Designing a minibinder against GTPases-Sulfate adenylate transferase subunit 1

The target is GTPases-Sulfate adenylate transferase subunit 1 from Methanosarcina: MNRNKIGVSVLVLAAATKGVSINAAVTEENIKKLSADITKSRTDVEVDLGATVYAQITSYYCAPATAKMLTKYYNDESPHQTTIYEMMNGVAPNGVTYPNQLLYYCSSNGMNKPDSFSTDTVSFAGAMNEINNGGPFASGVSGHVRMCRGYKISGSNEYLRIGDPNPIYFCVPYWEAFGSENKRIYVRS

The starting minibinder is: MRRRRAREFILTAPVPGAPPDSYIRITYPLSGLDLSDAELRLLQAIPVAEARAVWPKARFRIELRD

In silico complex, binder last:
């Protein structure tokens, strides 16, 4: 749906063609060169929603920890991870399937976001659209799930801002090169 | 008349409605030309307009970096 990439395209050309007044302090050559350079050059973008990161309390709790982070962001409060795990029908010492994770997201007793859904469509454009609308989401890779709370475009390189519940990261978010996801949960009221 | 060799505009803002650690940062490269203050003011309007099209409620601060 969305081209949230910031470009210098049409607005630069419109400003240049609307006869911007040029005085002695502004040279036509400099304006032409800068307009061309800006149009030709890539714009780097970083967005981070700043959603709080929680460490998983045990090795198989990435799903309830991720859900706790998202619940804190959307609802300003969140249950303890053990409560979330129970609402997901978790069976220790197992991780939680995506359908079972959604039981918590959608339940009125859980996150109460009833239109939340999982998807295999894990495009970077979809991430940008979600983040630009203020929506962190659950980002799944093989064997693990984390919160995505932002994105970055640096030249031709695309990154997700990951709040990872694995305690080896000490709740410090990191930039992950886009391309390793296999599933997402988008949060919807 | 004062001229500066600037390499980029950096626009920053908090994300409206998000926690205080949130941010948007947009970096527009420049070609390193010596620019007057008048030229810089004209050119700043372009990236601000583009950023406001995506984030209409964000309050961008502009920084010029060598």
């Amino acid at each position: 749906m969305n081209r949230n990439k910031i470009g210098v395209s049409v607005l630069v050309l419109a400003a240049a063609t609307k006869g911007v007044s040029i005085n002695a302090a502004v040279t036509e050559e400099n304006i032409k060169k800068l307009s061309a350079d800006i149009t030709k050059s890539r714009t780097d973008v970083e967005v981070d929603l700043g959603a709080t990161v929680y460490a998983q309390i045990t090795s198989y709790y990435c799903a309830p920890a991720t859900a706790k982070m998202l619940t804190k962001y959307y609802n300003d409060e969140s249950p303890h991870q053990t409560t979330i795990y129970e609402m997901m029908n978790g069976v220790a010492p197992n991780g939680v399937t995506y359908p079972n994770q959604l039981l918590y997201y959608c339940s009125s007793n859980g996150m109460n976001k009833p239109d939340s859904f999982s998807t295999d469509t894990v495009s970077f454009a979809g991430a940008m659209n979600e983040i630009n609308n203020g929506g962190p989401f659950a980002s799944g890779v093989s064997g693990h799930v984390r919160m995505c709370r932002g994105y970055k475009i640096s030249g031709s390189n695309e990154y997700l801002r990951i709040g990872d519940p694995n305690p080896i990261y000490f709740c410090v978010p990191y930039w992950e090169a886009f391309g390793s996801e296999n599933k997402r949960i988008y949060v919807r009221s | 008349m004062r001229r500066r060799r600037a390499r980029e505009f950096i626009l920053t803002a908090p994300v409206p409605g998000a926690p205080p650690d949130s941010y948007i940062r947009i970096t527009y490269p420049l070609s390193g030309l010596d620019l007057s203050d008048a030229e810089l003011r004209l050119l700043q309007a372009i990236p601000v307009a583009e950023a406001r099209a995506v984030w209409p409620k964000a309050r961008f601060r502009i920084e010029l970096r060598d």

All structures and binding changes here are computed predictions, not measurements.

What is the predicted effect of the binder substitutions S22Y/I26L/T27I/I46W on binding? Negative, and strongly so; the starting design remains the reference, the best design so far. Binder S22 rests against target L49, and binder T27 pairs its backbone with target D44, while binder I26 and I46 make little or no contact. The variant cannot be placed reliably on the target, so there are no new contacts to explain the loss.

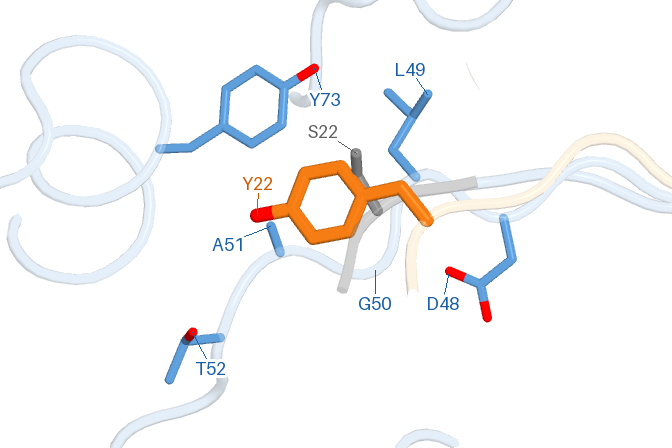
S22Y with target D48, L49, G50 and Y73, showing the old side chain in gray, the new one in orange and the target's residues in blue. In every panel, a dashed line is a polar contact in that particular model; the text follows the consensus of the predictions, so the two can differ.

Is S22E/V54L expected to make the binder stick better? No, predicted binding is far worse. In the reference, binder S22 meets target L49 and binder V54 grazes target N132; the variant has no dependable placement. Like tyrosine, glutamate is larger than serine, so room beside target L49 may be limited, though V54L could also contribute.

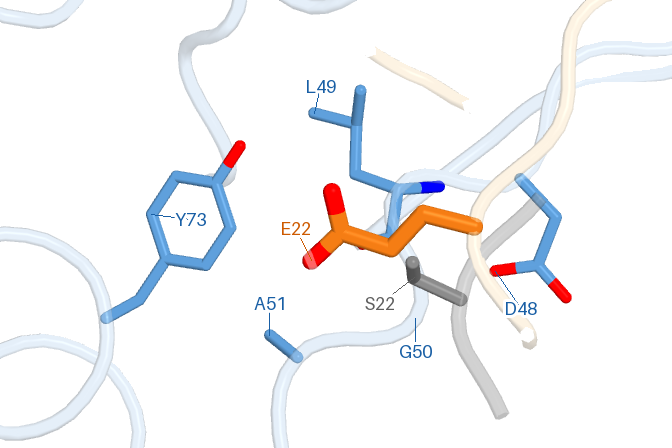
S22E with target D48, L49, G50 and Y73.

True or false: L30R/A51G would outperform the reference in predicted binding? False, it would fall far short. Binder L30 lies against target L34, whereas arginine finds no lasting partner, and binder position 51 has none before or after. The binder shifts, and its L33 and D34 lose contact with target N30. A charged side chain probably suits this nonpolar patch of helix poorly, and glycine may also loosen the binder's own helix.

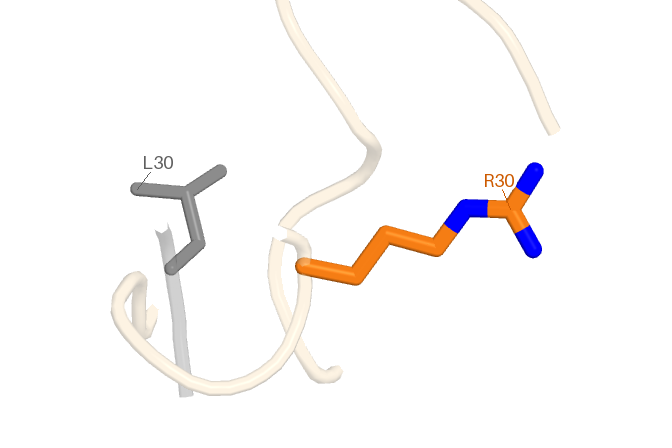
L30R, with the old binder laid onto the new pose.

What does V15P/I24V do to predicted binding? Its effect is strongly negative. Proline at binder position 15 keeps only a trace of valine's contact with target L49. The shorter V24 still reaches target V47, but binder L33 and L35 leave target N30, and binder E39 loses its hydrogen bond to target T27. Thinner nonpolar coverage of target V47 and L49 is a plausible cause.

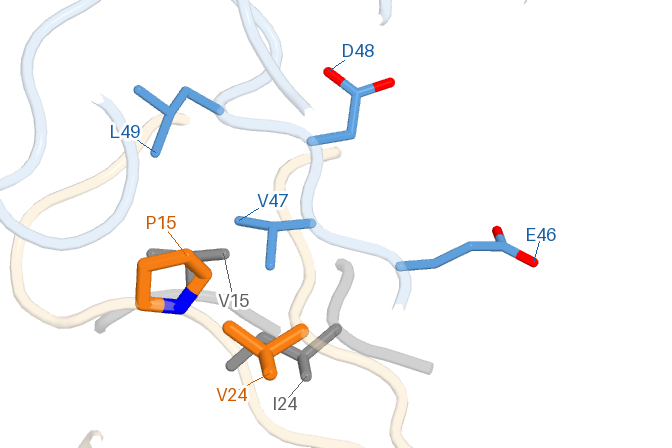
I24V and V15P with target E46, V47, D48 and L49.

Would Y28H/P29Y help the binder hold the target? Yes, predicted binding improves, and this variant becomes the reference. Binder H28 keeps tyrosine's contact with target T43 and adds a hydrogen bond to it. Where P29 simply leaned on target S41 and R42, Y29 pairs its backbone with target R42 and both touches and hydrogen-bonds to target D44. Proline has no backbone NH to donate, so replacing it plausibly extends the pairing between strands, although the two substitutions share the credit.

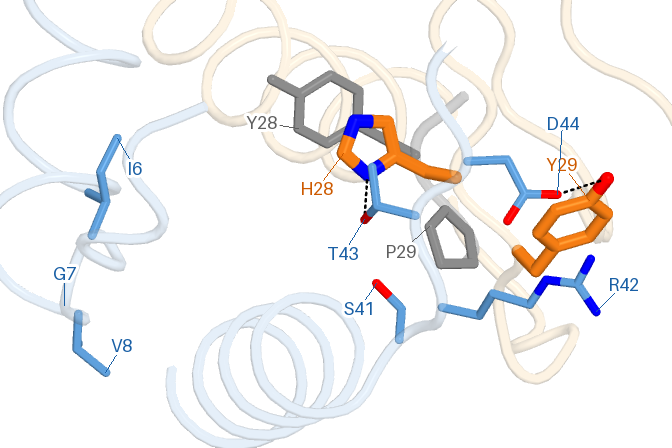
Y28H and P29Y with target S41, R42, T43 and D44.

True or false: A6I/F9A/T27V/D66E would beat this reference in modelled binding? True, and these substitutions are carried forward into the new reference. Binder positions 6, 9 and 66 make no lasting target contact, and V27 retains threonine's backbone bond with target D44. Nearby, binder Y29 gains a backbone hydrogen bond to target S41, and binder L30 reaches target I38, though contacts with target A25 and L11 go. Valine favors strands and may steady this one, but its contribution is not isolated.

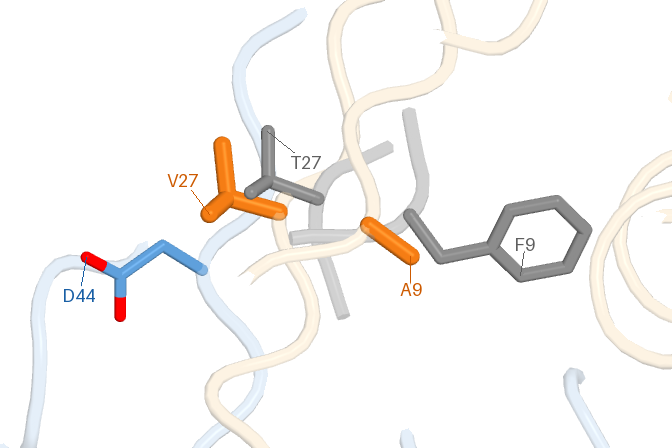
T27V and F9A with target D44.

How does Y29P/W55F affect computed binding? Negatively. Proline still touches target R42, but gives up Y29's backbone bonds to target S41 and R42 and its contact with target D44. Binder F55 meets target V47 and N132 as tryptophan does. The contacts therefore suggest shortened strand pairing as the likelier cause.

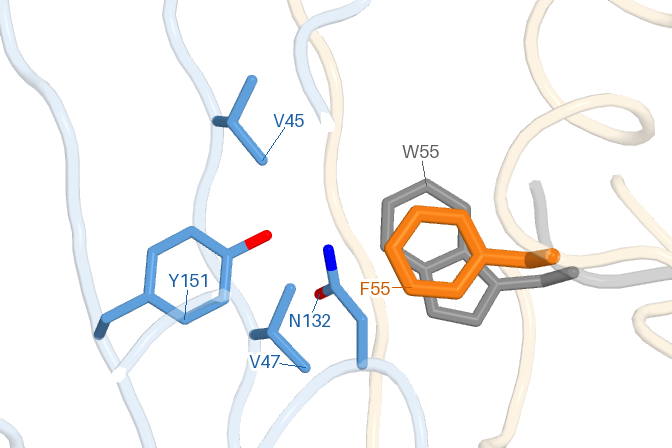
W55F with target V45, V47, N132 and Y151.

Does I24T/S36A/E39Q/E50L give a tighter predicted grip? No, a far weaker one. Binder E39 hydrogen-bonds to target N30, which Q39 only skims. T24 stays against target V47 but brings a hydroxyl to a nonpolar contact. Binder A36 loses serine's faint touch on target A25, and position 50 trades target I6 for V8. The lost hydrogen bond and the more polar position 24 may both matter.

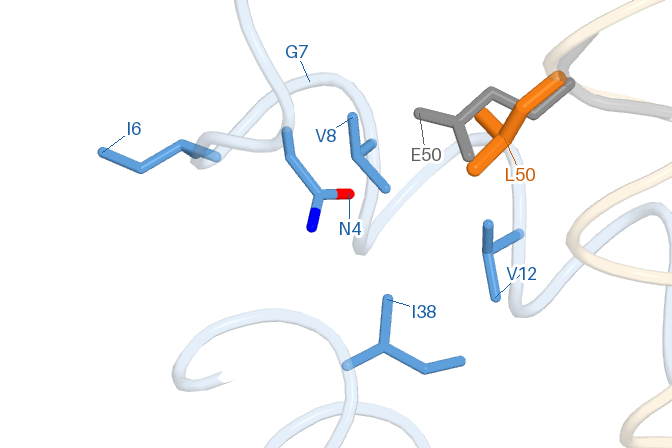
E50L with target I6, G7, V8 and I38.

True or false: R25I/Y29D/A38S/W55Y is predicted to bind better than the reference? False, it would underperform. Binder I25 preserves the backbone bond to target E46, S38 meets target N30, and Y55 adds a hydrogen bond to target Y151. However, D29 keeps only the backbone bond to target R42, losing tyrosine's other contacts with target S41, R42 and D44, and binder L30 leaves target D37 and I38. This suggests that the ring at position 29 matters as well as its backbone.

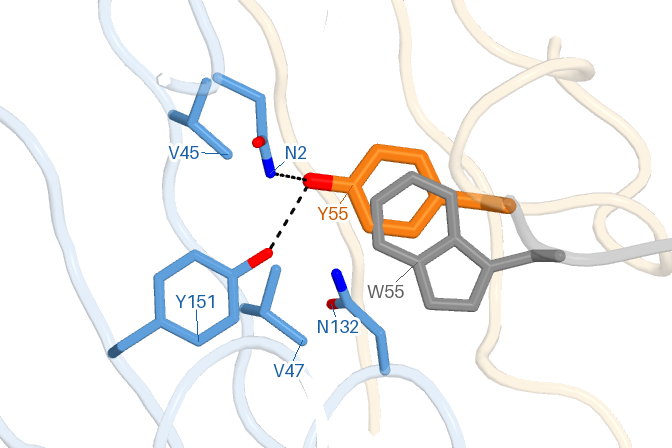
W55Y with target V45, V47, N132 and Y151.

What is the effect of R25E/Y29P/I46E/V54R on modelled binding? Negative. Binder E25 keeps its backbone bond to target E46 but puts like charges close together, and P29 again removes backbone bonds to target S41 and R42. Binder I46 and V54 sit against target I38 and N132, respectively, while their charged replacements hardly engage the target. The binder shifts, with repulsion, shorter pairing and lost packing all possible contributors.

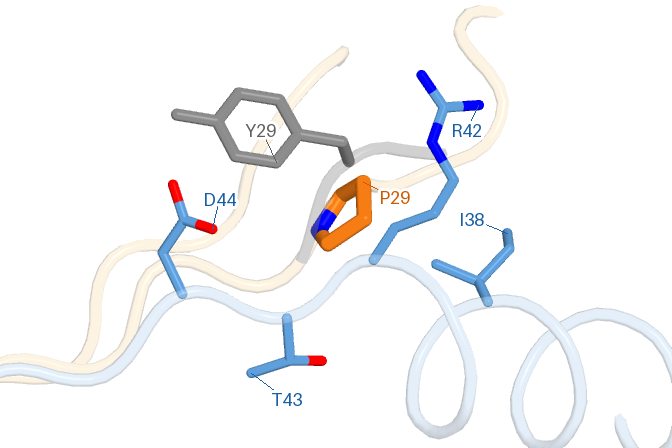
Y29P with target I38, R42, T43 and D44.

Would R2S/D21S/S31G/A53R make the binder stick better? No, predicted binding stays roughly where it was, and the reference is kept. Binder positions 2 and 53 have no stable target contact either way, and position 21 only brushes target G50. G31 loses serine's hydrogen bonds to target D37, while binder P47 gains contact with target I38. Those bonds seem dispensable here, or their loss is offset.

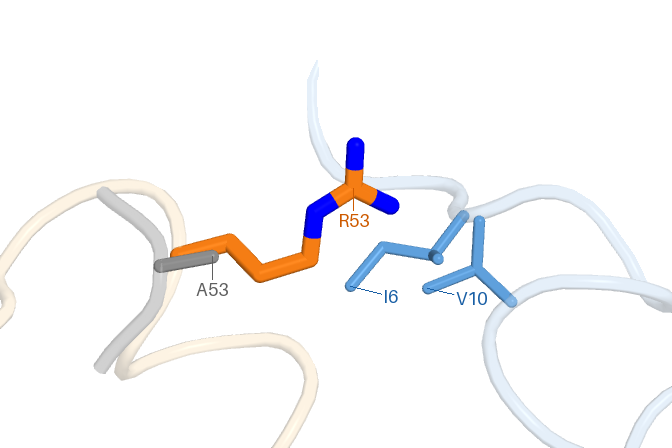
A53R with target I6 and V10.

True or false: I26A/S31E would surpass the reference in computed binding? False, it would do worse. Binder E31 keeps the backbone bond to target D37 and forms a salt bridge with target K40, but replaces serine's side-chain bond to D37 with a nearby like charge. Since glycine is tolerated at position 31, repulsion is a likelier cost than the missing bond. Binder position 26 has only marginal target contact, though alanine there could weaken the binder's own fold.

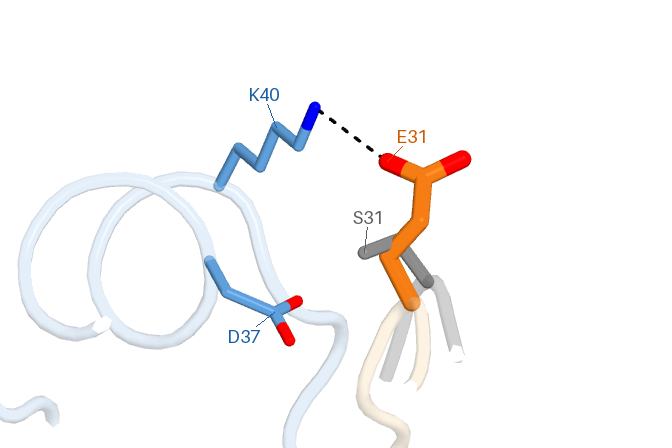
S31E with target D37 and K40.

What effect is S22Q/I24F/I26V/L30E expected to have on binding? A strongly negative one. In the reference, binder S22 meets target L49, binder I24 meets target V47, and binder L30 meets target D37 and I38. The variant yields no trustworthy bound arrangement, so crowding along the strand and repulsion from target D37 remain guesses.

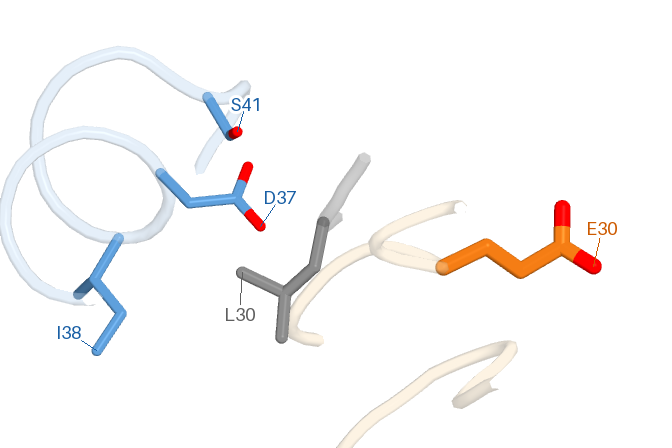
L30E with target D37, I38 and S41, the variant laid onto the earlier design's pose.

Does L30E/A38M improve the binder's predicted hold? No, it makes it far worse. Leucine's contact with target D37 and I38 gives way to glutamate's glancing touch on target I38 and S41, and binder S31 loses its backbone bond to target D37. Binder M38 settles against target V26, which alanine scarcely reaches. Together with the arginine variant, this suggests that position 30 needs a nonpolar side chain, though neither charge is tested alone.

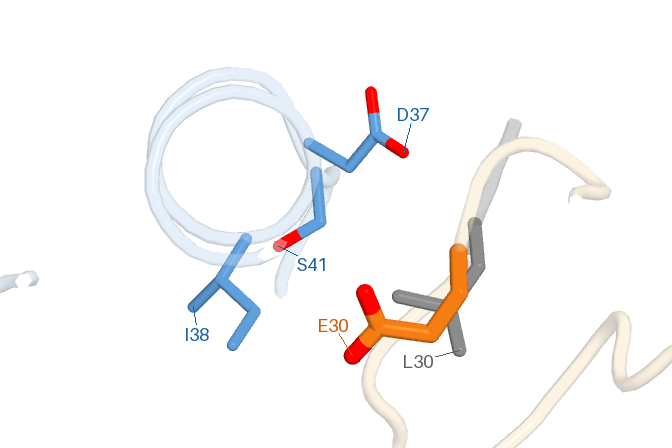
L30E with target D37, I38 and S41.

True or false: A18Q/L35E/E39D/E50D would outdo the reference in predicted binding? False, it would trail by a wide margin. Binder Q18 gains a hydrogen bond to target Y73, D39 keeps one to target N30, and position 50 moves from target I6 to G7 and V8, bonding to the latter's backbone. But E35 loses leucine's contact with target L34. The added polar bonds apparently cannot make up for that nonpolar contact.

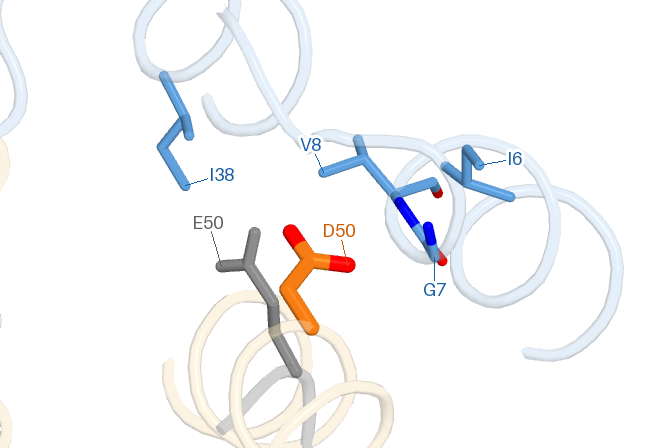
E50D with target I6, G7, V8 and I38.

What is the modelled effect of R25W/H28L/L33M/L35H on binding? Negative. Binder W25 adds contact with target E46, and M33 stays against target D37. L28 still touches target T43 but loses histidine's hydrogen bond to it and its contact with target I38, while H35 only grazes target L34. Removing a polar group at position 28 and introducing one at 35 may each mismatch the opposing surface.

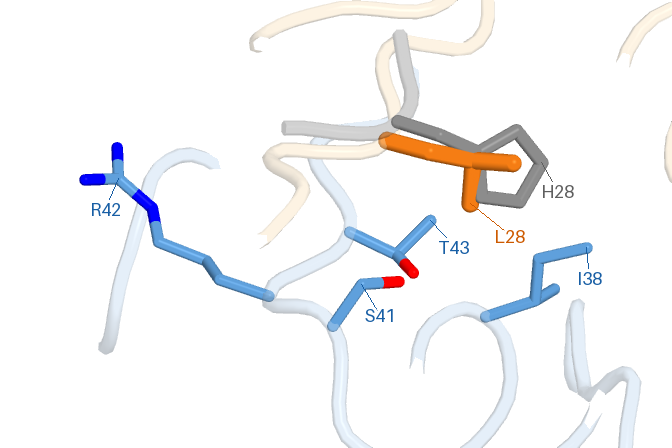
H28L with target I38, S41, R42 and T43.

The best design overall carries A6I/F9A/T27V/Y28H/P29Y/D66E, has a confidently modelled interface and is predicted to bind better than the start: MRRRRIREAILTAPVPGAPPDSYIRIVHYLSGLDLSDAELRLLQAIPVAEARAVWPKARFRIELRE

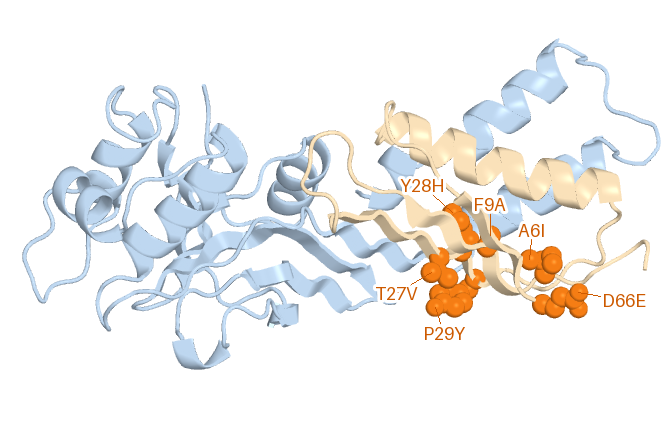
The whole final complex, with the target pale blue, the binder pale orange and the side chains that differ from the start as orange spheres.

What does this target want from a binder? The predictions favor a strand in which binder Y23, R25, V27 and Y29 pair their backbones with target D48, E46, D44 and R42. At one end, they favor a hydrogen-bonding histidine at binder position 28, facing target T43, together with tyrosine at 29. At the other, they favor a small serine at binder position 22 and valine at 15 beside target L49, with isoleucine at 24 and tryptophan at 55 covering target V47.

Along the target helix bearing I31, L34 and I38, the predictions favor nonpolar side chains at binder L30, L35, L42, L43 and I46, with binder E39 bonding to target N30. They disfavor charge at binder position 30, polar replacements at 35, larger residues at 22, changes to I24, proline or aspartate at 29, and acidic side chains beside target D37 or E46. Because every step combines substitutions, each preference for a single position remains an inference.